# Fitting a nanobody to glycine–tRNA ligase

The binder covers a helical surface on glycine–tRNA ligase from a Desulfobacterales bacterium, where aliphatic and aromatic side chains lie among polar residues and several arginines. All structures and binding outcomes here are computed predictions, and none is an experimental measurement.

Target sequence: MADTDLLFKFFDSYEAEAKRVTGEGLILPAYDYVLKCSHTFNVLDARGAISVTERTGFISRVRNLARLVAQGYLKQREEMDYPLKSKAAACEKE

Starting nanobody: QVQLQESGGGLVQAGGSLRLSCAVSGSNVSDIIGGWYRQAPGKQREFVASIFEGGTEMYRDSVKGRFTISRDNAKNTVYLQMNSLKPEDTAVYYCNALVFSDGPGPYVRNYWGQGTQVTVSS

In silico complex, binder last:
């Protein structure tokens, strides 16, 4: 059985990788990391390693990762379908 | 607490269509990330499609344009419409649900169905 301290580090690493690869447009690998976060959280929760007050925070972190992946996918599709529009929009924000 | 039941698999010729259904109980289909994965013999389970809480549909590149994921709130069901099927699509298809803050426990659970076989003959 993996140590609970190690599992918390895995969760943090998977979360970081999900964010990093989403930013790189690697959306399916990003979603894999979201699911790894979910699994790691479930294992920690099943072992009683997560307090009631901590649980809500972990749930929010996983949900936010999923939202980032969905947003990253939409952005990727928009850039593939409308590259001139995406370029113009980026210039306006500057 | 959440249960997923797939149906709609079968044998179809290349170029044909199938619609897979995933009946969800124990949570509302509008409140989950519903999805489909598939696994061919000797291969790892691979992502096919998901529909996110906000309605965003995400697809594996090899099925985009041929497959459509959707949900029906009245029937509490997630669907995968598979058109222009190829022999490479042959696999066991698994319904998946990522559920947030359901029922008596505020937690994240990743639920799986038992799978339905899809076989595409050339």
């Amino acid at each position: 059985m993996a140590d609970t301290d190690l599992l918390f580090k895995f969760f943090d690493s998977y979360e970081a990788e999900a964010k990093r690869v989403t930013g790189e447009g690697l959306i399916l690998p990003a979603y894999d990391y979201v699911l790894k976060c979910s699994h790691t959280f479930n294992v920690l929760d099943a072992r009683g390693a997560i307090s009631v007050t901590e649980r809500t925070g972990f749930i929010s972190r996983v949900r936010n990762l999923a939202r980032l992946v969905a947003q990253g996918y939409l952005k990727q599709r928009e850039e593939m379908d409308y590259p001139l529009k995406s370029k113009a929009a980026a210039c306006e924000k500057e | 607490q959440v249960q997923l039941q797939e149906s709609g698999g079968g044998l179809v010729q290349a170029g044909g269509s199938l619609r897979l259904s995933c009946a969800v109980s124990g949570s509302n289909v509008s409140d989950i990330i519903g999805g489909w994965y598939r696994q061919a013999p000797g291969k790892q389970r691979e992502f096919v499609a998901s529909i996110f809480e906000g309605g965003t549909e995400m697809y594996r590149d090899s099925v985009k344009g041929r497959f459509t994921i959707s949900r029906d709130n009245a029937k509490n069901t997630v669907y995968l419409q598979m058109n222009s099927l190829k022999p490479e699509d042959t696999a066991v298809y698994y319904c998946n649900a990522l559920v947030f803050s359901d029922g008596p426990g505020p937690y994240v659970r990743n639920y799986w169905g038992q799978g339905t076989q899809v076989t595409v003959s050339s």

Numbering runs sequentially along each chain and follows no antibody scheme. The nanobody meets the target through its framework and the CDR2 and CDR3 loops. Each variant makes one substitution in the working design, the best binder so far, and is compared with it.

## 1. Phenylalanine 100 to serine

Is the phenylalanine 100 to serine variant predicted to bind more or less avidly?

Result: Far less avidly. In the starting CDR3, Phe100 rests against target Val62 and Arg63. Serine probably offers too little nonpolar surface to replace it, although the variant cannot be placed reliably enough to inspect its contacts. Phenylalanine stays.

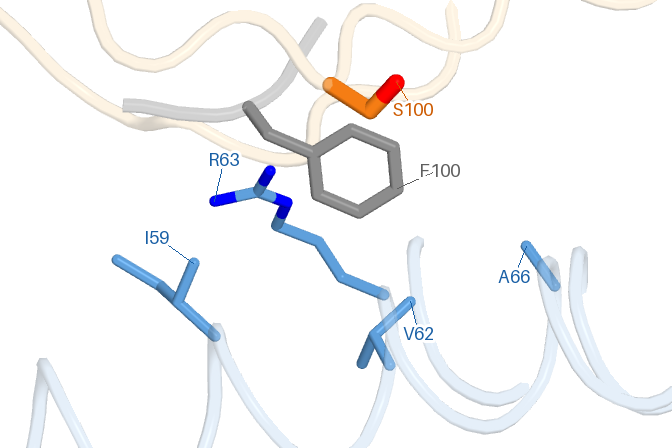
Phenylalanine 100 (gray) to serine (orange), with target Ile59, Val62, Arg63 and Ala66 in blue. These views use one predicted model apiece and draw its polar contacts as dashes; a bond that most other predictions lack is treated as absent in the text.

## 2. Leucine 98 to lysine

Does leucine 98 to lysine strengthen predicted binding?

Result: No, it becomes much weaker. Leu98 in CDR3 lies against target Leu35. The variant has no trustworthy modelled position, but a charge would plausibly be costly to bury in this hydrophobic contact. Leucine stays.

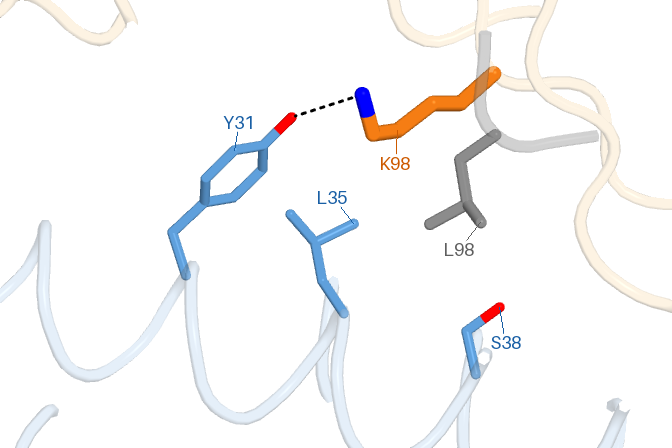
Leucine 98 to lysine, with target Tyr31, Leu35 and Ser38.

## 3. Phenylalanine 100 to isoleucine

Does modelled binding go down after phenylalanine 100 to isoleucine?

Result: No, it goes up, and Ile100 enters the working design. The ring touched target Val62 and Arg63, whereas isoleucine packs against Arg63 and adds a backbone hydrogen bond to it. Binder Asp102 takes over the Arg63 salt bridge from binder Glu53. Binder Pro106 also reaches target Ile59, while binder Tyr107 loses its packing with target Arg55. The gain may therefore reflect a resettling of CDR3 around a smaller hydrophobic side chain.

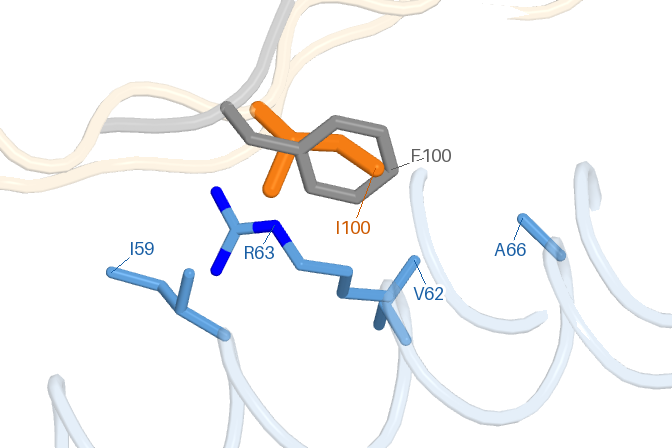
Phenylalanine 100 to isoleucine, with target Ile59, Val62, Arg63 and Ala66.

## 4. Tyrosine 107 to asparagine

What does tyrosine 107 to asparagine do to predicted affinity?

Result: It reduces it, so tyrosine stays. Tyr107 in CDR3 only grazes target Phe41, Arg55 and Ile59. Asparagine packs against Phe41 and Ile59 and hydrogen-bonds to Arg55, and binder Asn110 gains a backbone hydrogen bond to target Ser38. Binder Pro106 does lose target Ile59, but the contacts do not readily explain the decline.

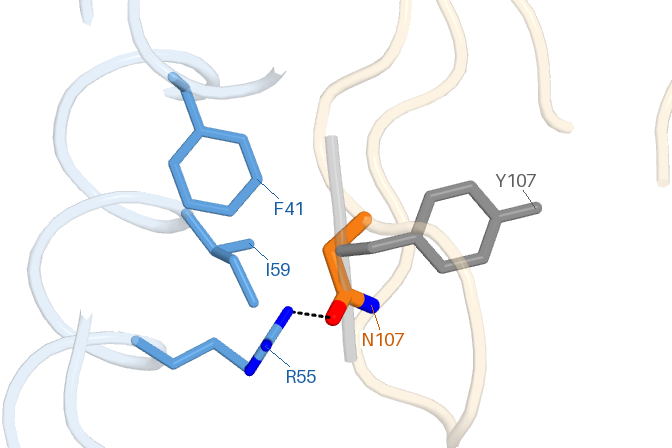
Tyrosine 107 to asparagine, with target Phe41, Arg55 and Ile59.

## 5. Proline 106 to isoleucine

Is computed binding worse or better with proline 106 to isoleucine?

Result: Far worse, and proline stays. Both residues at this CDR3 position touch target Ile59 and make a backbone hydrogen bond to target Arg55. Isoleucine adds packing with Arg55, and binder Arg109 gains a hydrogen bond to target Asn42. These gains leave the loss unexplained, though a side chain that branches next to the backbone might strain the loop.

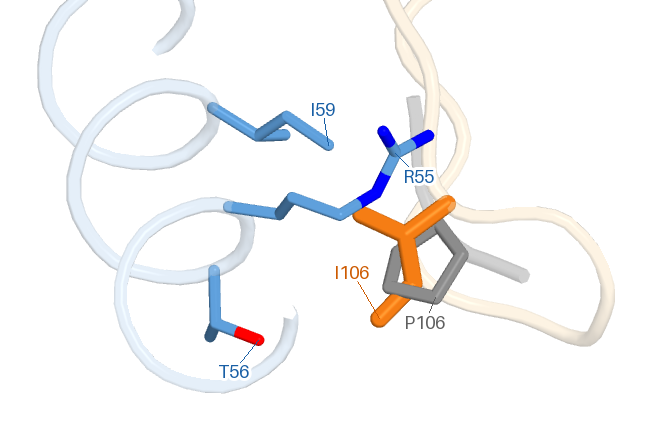
Proline 106 to isoleucine, with target Arg55, Thr56 and Ile59.

## 6. Threonine 56 to isoleucine

Is the threonine 56 to isoleucine variant expected to bind more or less avidly?

Result: About equally avidly. Binder Thr56 in CDR2 meets target Ala70 and Leu74, while isoleucine meets only Ala70. The extra hydrophobic bulk apparently finds no use, and threonine stays.

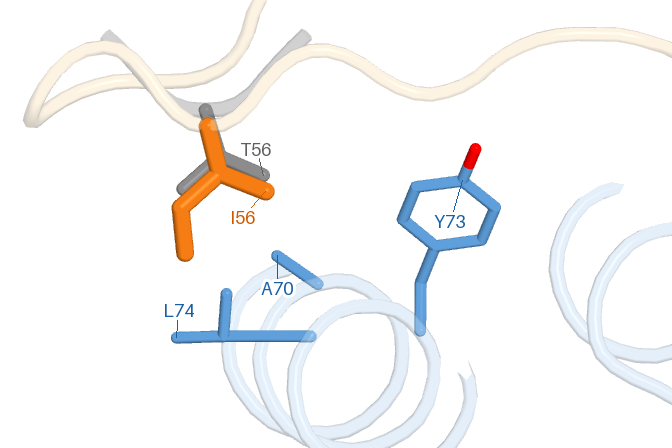
Binder threonine 56 to isoleucine, with target Ala70, Tyr73 and Leu74.

## 7. Asparagine 110 to leucine

Does asparagine 110 to leucine strengthen modelled binding?

Result: No, it stays about the same, and asparagine is retained. Asn110 in CDR3 skims target Leu35, Ser38 and Asn42. Leucine settles against Leu35, and binder Tyr37 gains a hydrogen bond to target Asp32. However, binder Leu98 loses target Leu35 and binder Thr56 loses target Ala70, so the changes may cancel.

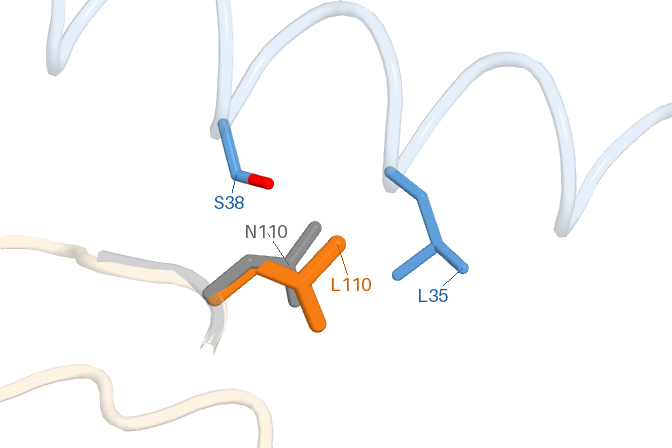
Asparagine 110 to leucine, with target Leu35 and Ser38.

## 8. Valine 108 to glutamine

Does predicted binding fall after valine 108 to glutamine?

Result: No, it stays roughly level, and valine remains. Val108 in CDR3 nestles among target Ser38, Phe41, Ile59 and Val62, while glutamine merely brushes target Asn42. Binder Asp102 and Pro106 lose their contacts with target Arg63 and Ile59, respectively, and binder Glu53 gains a salt bridge with target Arg67. Why so much lost contact costs so little is unclear.

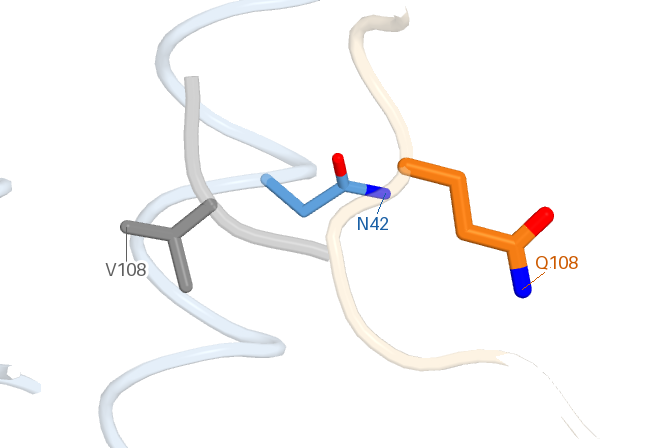
Valine 108 to glutamine, with target Asn42 and the old binder overlaid on the new pose.

## 9. Proline 106 to glycine

What does proline 106 to glycine do to computed affinity?

Result: It raises it, and Gly106 joins the working design. Glycine gives up proline's packing against target Ile59 but keeps the backbone hydrogen bond to target Arg55. Binder Glu53 regains its salt bridge with target Arg63. A freer backbone may let CDR3 sit more comfortably than proline or isoleucine allows.

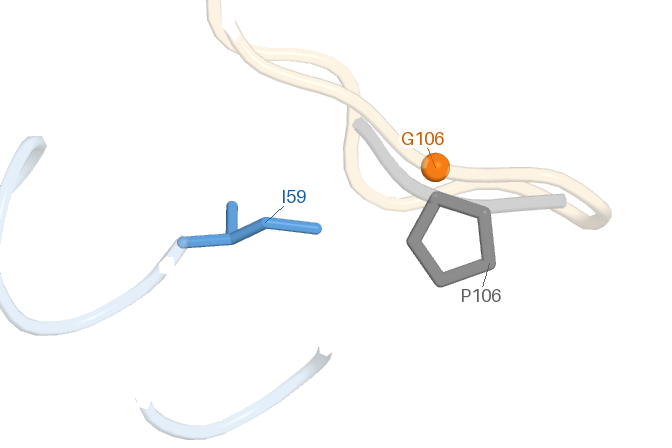
Proline 106 to glycine, with target Ile59.

## 10. Glutamate 57 to phenylalanine

Is predicted binding worse or better with glutamate 57 to phenylalanine?

Result: Worse, so glutamate stays. Glu57 in CDR2 has only glancing contact with target Tyr73, and phenylalanine just skirts target Tyr73 and Arg77. The substitution may sacrifice a helpful negative charge without finding a place to bury the ring.

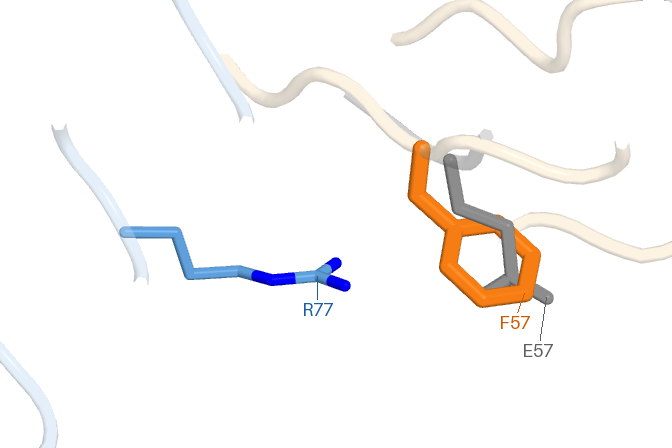
Glutamate 57 to phenylalanine, with target Arg77.

## 11. Aspartate 102 to serine

Is the aspartate 102 to serine variant predicted to bind more or less avidly?

Result: About equally avidly. The salt bridge from this CDR3 position to target Arg63 becomes a hydrogen bond, suggesting that a neutral polar partner is enough here. Aspartate stays.

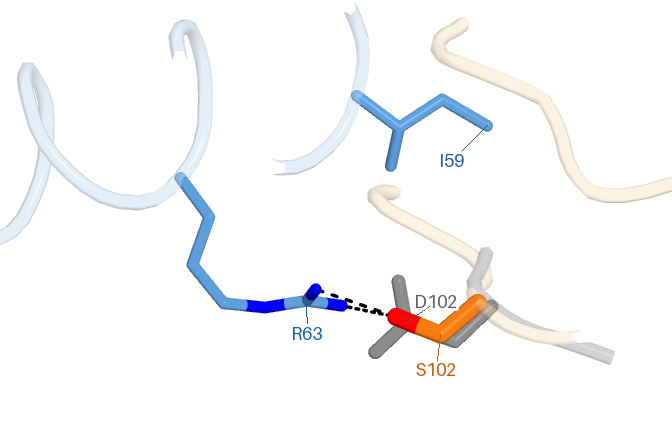
Aspartate 102 to serine, with target Ile59 and Arg63.

## 12. Threonine 56 to valine

Does threonine 56 to valine strengthen computed binding?

Result: No, it hardly changes. Valine has nearly the shape of binder Thr56 and keeps its packing against target Ala70 and Leu74. The hydroxyl seems dispensable, but removing it brings no gain, so threonine stays.

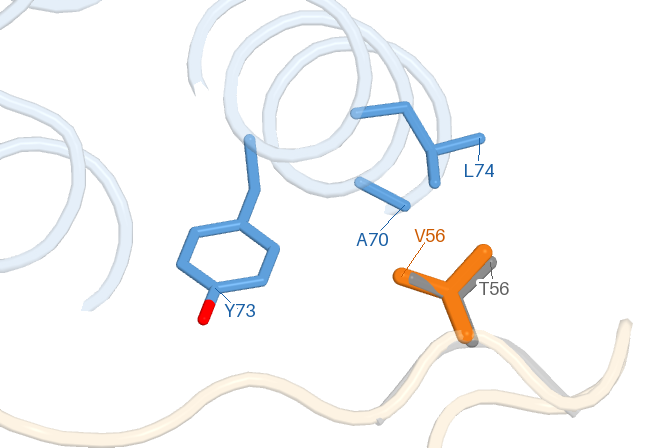
Binder threonine 56 to valine, with target Ala70, Tyr73 and Leu74.

## 13. Valine 108 to threonine

Does modelled binding go down after valine 108 to threonine?

Result: No, it rises, and Thr108 enters the working design. Threonine keeps valine's packing with target Ser38 and Phe41, loses target Ile59 and Val62, and adds a hydrogen bond to Ser38. Binder Arg109 gains a backbone hydrogen bond to the same serine, while binder Tyr37 and Leu98 gain packing with target Leu35 and Tyr31, respectively. Threonine probably suits this mixed patch because it combines valine's compact shape with a hydroxyl.

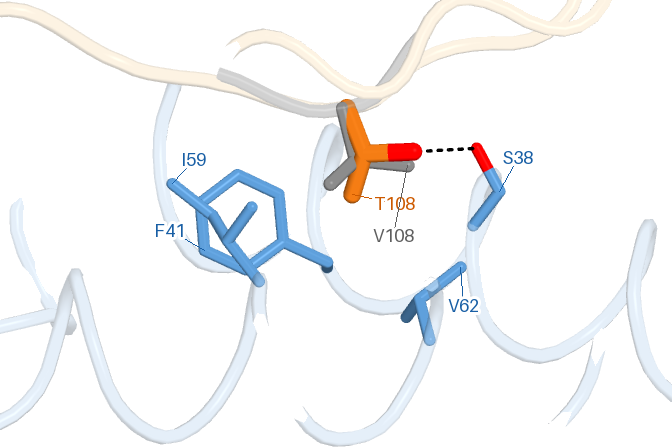
Valine 108 to threonine, with target Ser38, Phe41, Ile59 and Val62.

## 14. Asparagine 110 to glutamine

What does asparagine 110 to glutamine do to predicted affinity?

Result: It leaves it much the same, and asparagine stays. Binder Asn110 now packs against target Leu35 and hydrogen-bonds to its backbone, whereas the longer glutamine keeps only the packing. Binder Tyr37 loses Leu35, and binder Arg109 loses its bond to target Ser38. Binder Thr108 may compensate by reaching target Ile59 and making a backbone hydrogen bond to target Asn42.

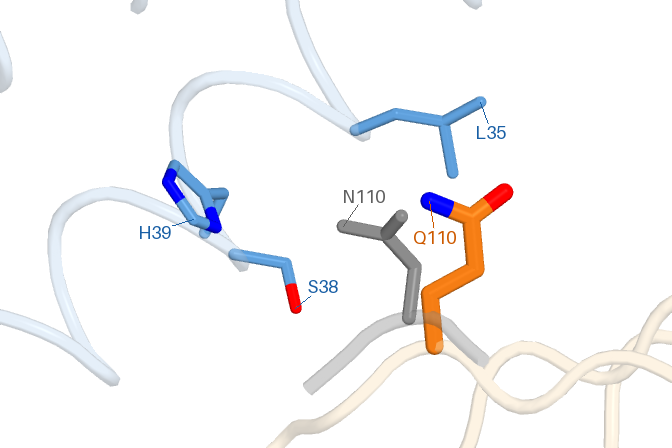
Asparagine 110 to glutamine, with target Leu35, Ser38 and His39.

## 15. Serine 101 to arginine

Is modelled binding worse or better with serine 101 to arginine?

Result: Neither; it is essentially unchanged. Ser101 in CDR3 lightly brushes target Ile59 and Arg63, and arginine brushes only Ile59. The position seems too peripheral for the added size and charge to matter. Serine stays.

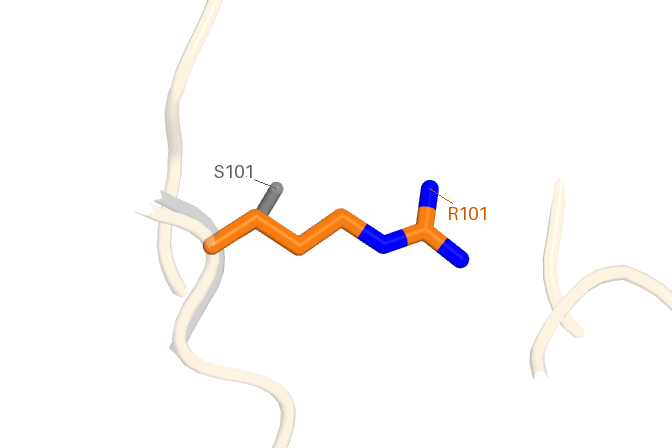
Serine 101 to arginine, with no target residue close enough to be drawn.

## 16. Isoleucine 100 to tyrosine

Is the isoleucine 100 to tyrosine variant expected to bind more or less avidly?

Result: Less avidly, so isoleucine stays. Binder Ile100 now lies against target Val62 and Arg63, with a backbone hydrogen bond to the latter. Tyrosine keeps only the Arg63 packing, and binder Leu98 loses target Tyr31. Together with the phenylalanine comparison, this suggests that an aromatic ring fits less well here.

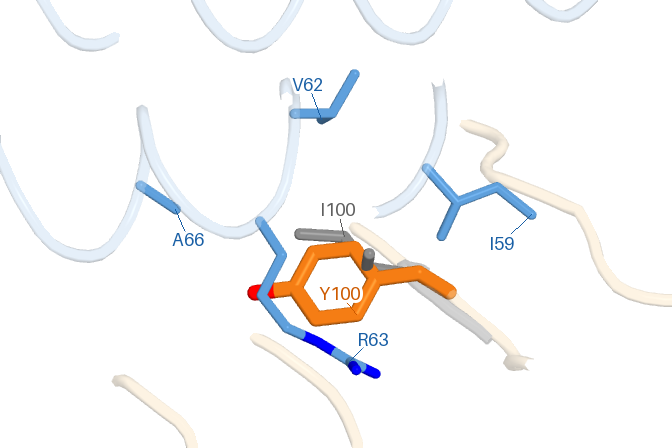
Isoleucine 100 to tyrosine, with target Ile59, Val62, Arg63 and Ala66.

## 17. Glycine 106 to arginine

Does glycine 106 to arginine strengthen predicted binding?

Result: No, it stays about the same, and glycine remains. Arginine preserves the backbone hydrogen bond to target Arg55, packs against target Arg55 and Thr56, and hydrogen-bonds to that threonine. Since such a long residue is tolerated, the drawback of proline and isoleucine is more likely backbone restriction than size.

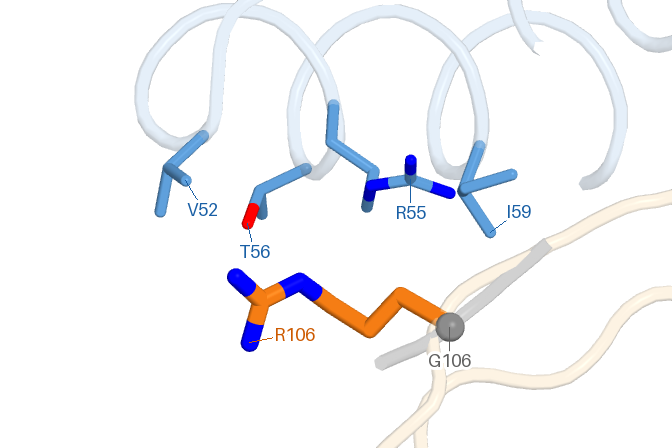
Glycine 106 to arginine, with target Val52, Arg55, Thr56 and Ile59.

## The final design

The best design carries phenylalanine 100 to isoleucine, proline 106 to glycine and valine 108 to threonine. It is predicted to bind far better than the starting nanobody, and its interface is modelled with confidence.

Final sequence: QVQLQESGGGLVQAGGSLRLSCAVSGSNVSDIIGGWYRQAPGKQREFVASIFEGGTEMYRDSVKGRFTISRDNAKNTVYLQMNSLKPEDTAVYYCNALVISDGPGGYTRNYWGQGTQVTVSS

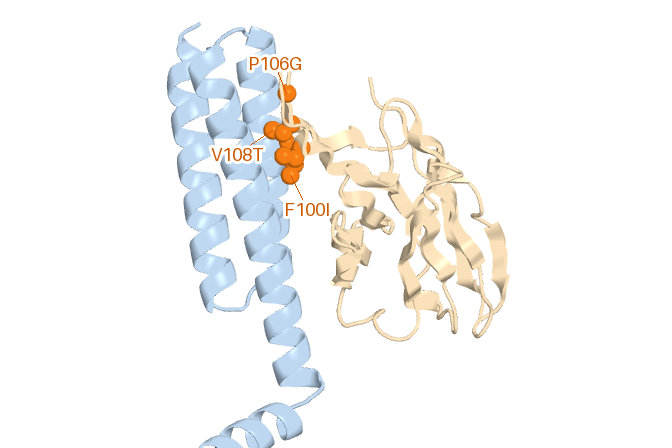
The final complex, with the target pale blue, the binder pale orange and the side chains that differ from the start as orange spheres.

## What this target wants from a binder

The predictions favor aliphatic CDR3 anchors, with Leu98 against target Tyr31 and Leu35, and Ile100 against target Val62 and Arg63. They also favor a compact hydrogen-bonding side chain at binder position 108, facing target Ser38, and glycine or arginine at 106, with a backbone bond to target Arg55. Either aspartate or serine at binder position 102 can partner target Arg63.

Outside CDR3, binder Phe47, Phe52 and Met58 cover the hydrophobic surface around target Tyr31, while binder Glu53 and Asp61 pair with target Arg63 and Arg77, respectively. No variant tests these binder positions.

In the binder, the predictions argue most strongly against lysine at 98, serine at 100 and isoleucine at 106. They also disfavor phenylalanine or tyrosine at 100, asparagine at 107 and phenylalanine at 57.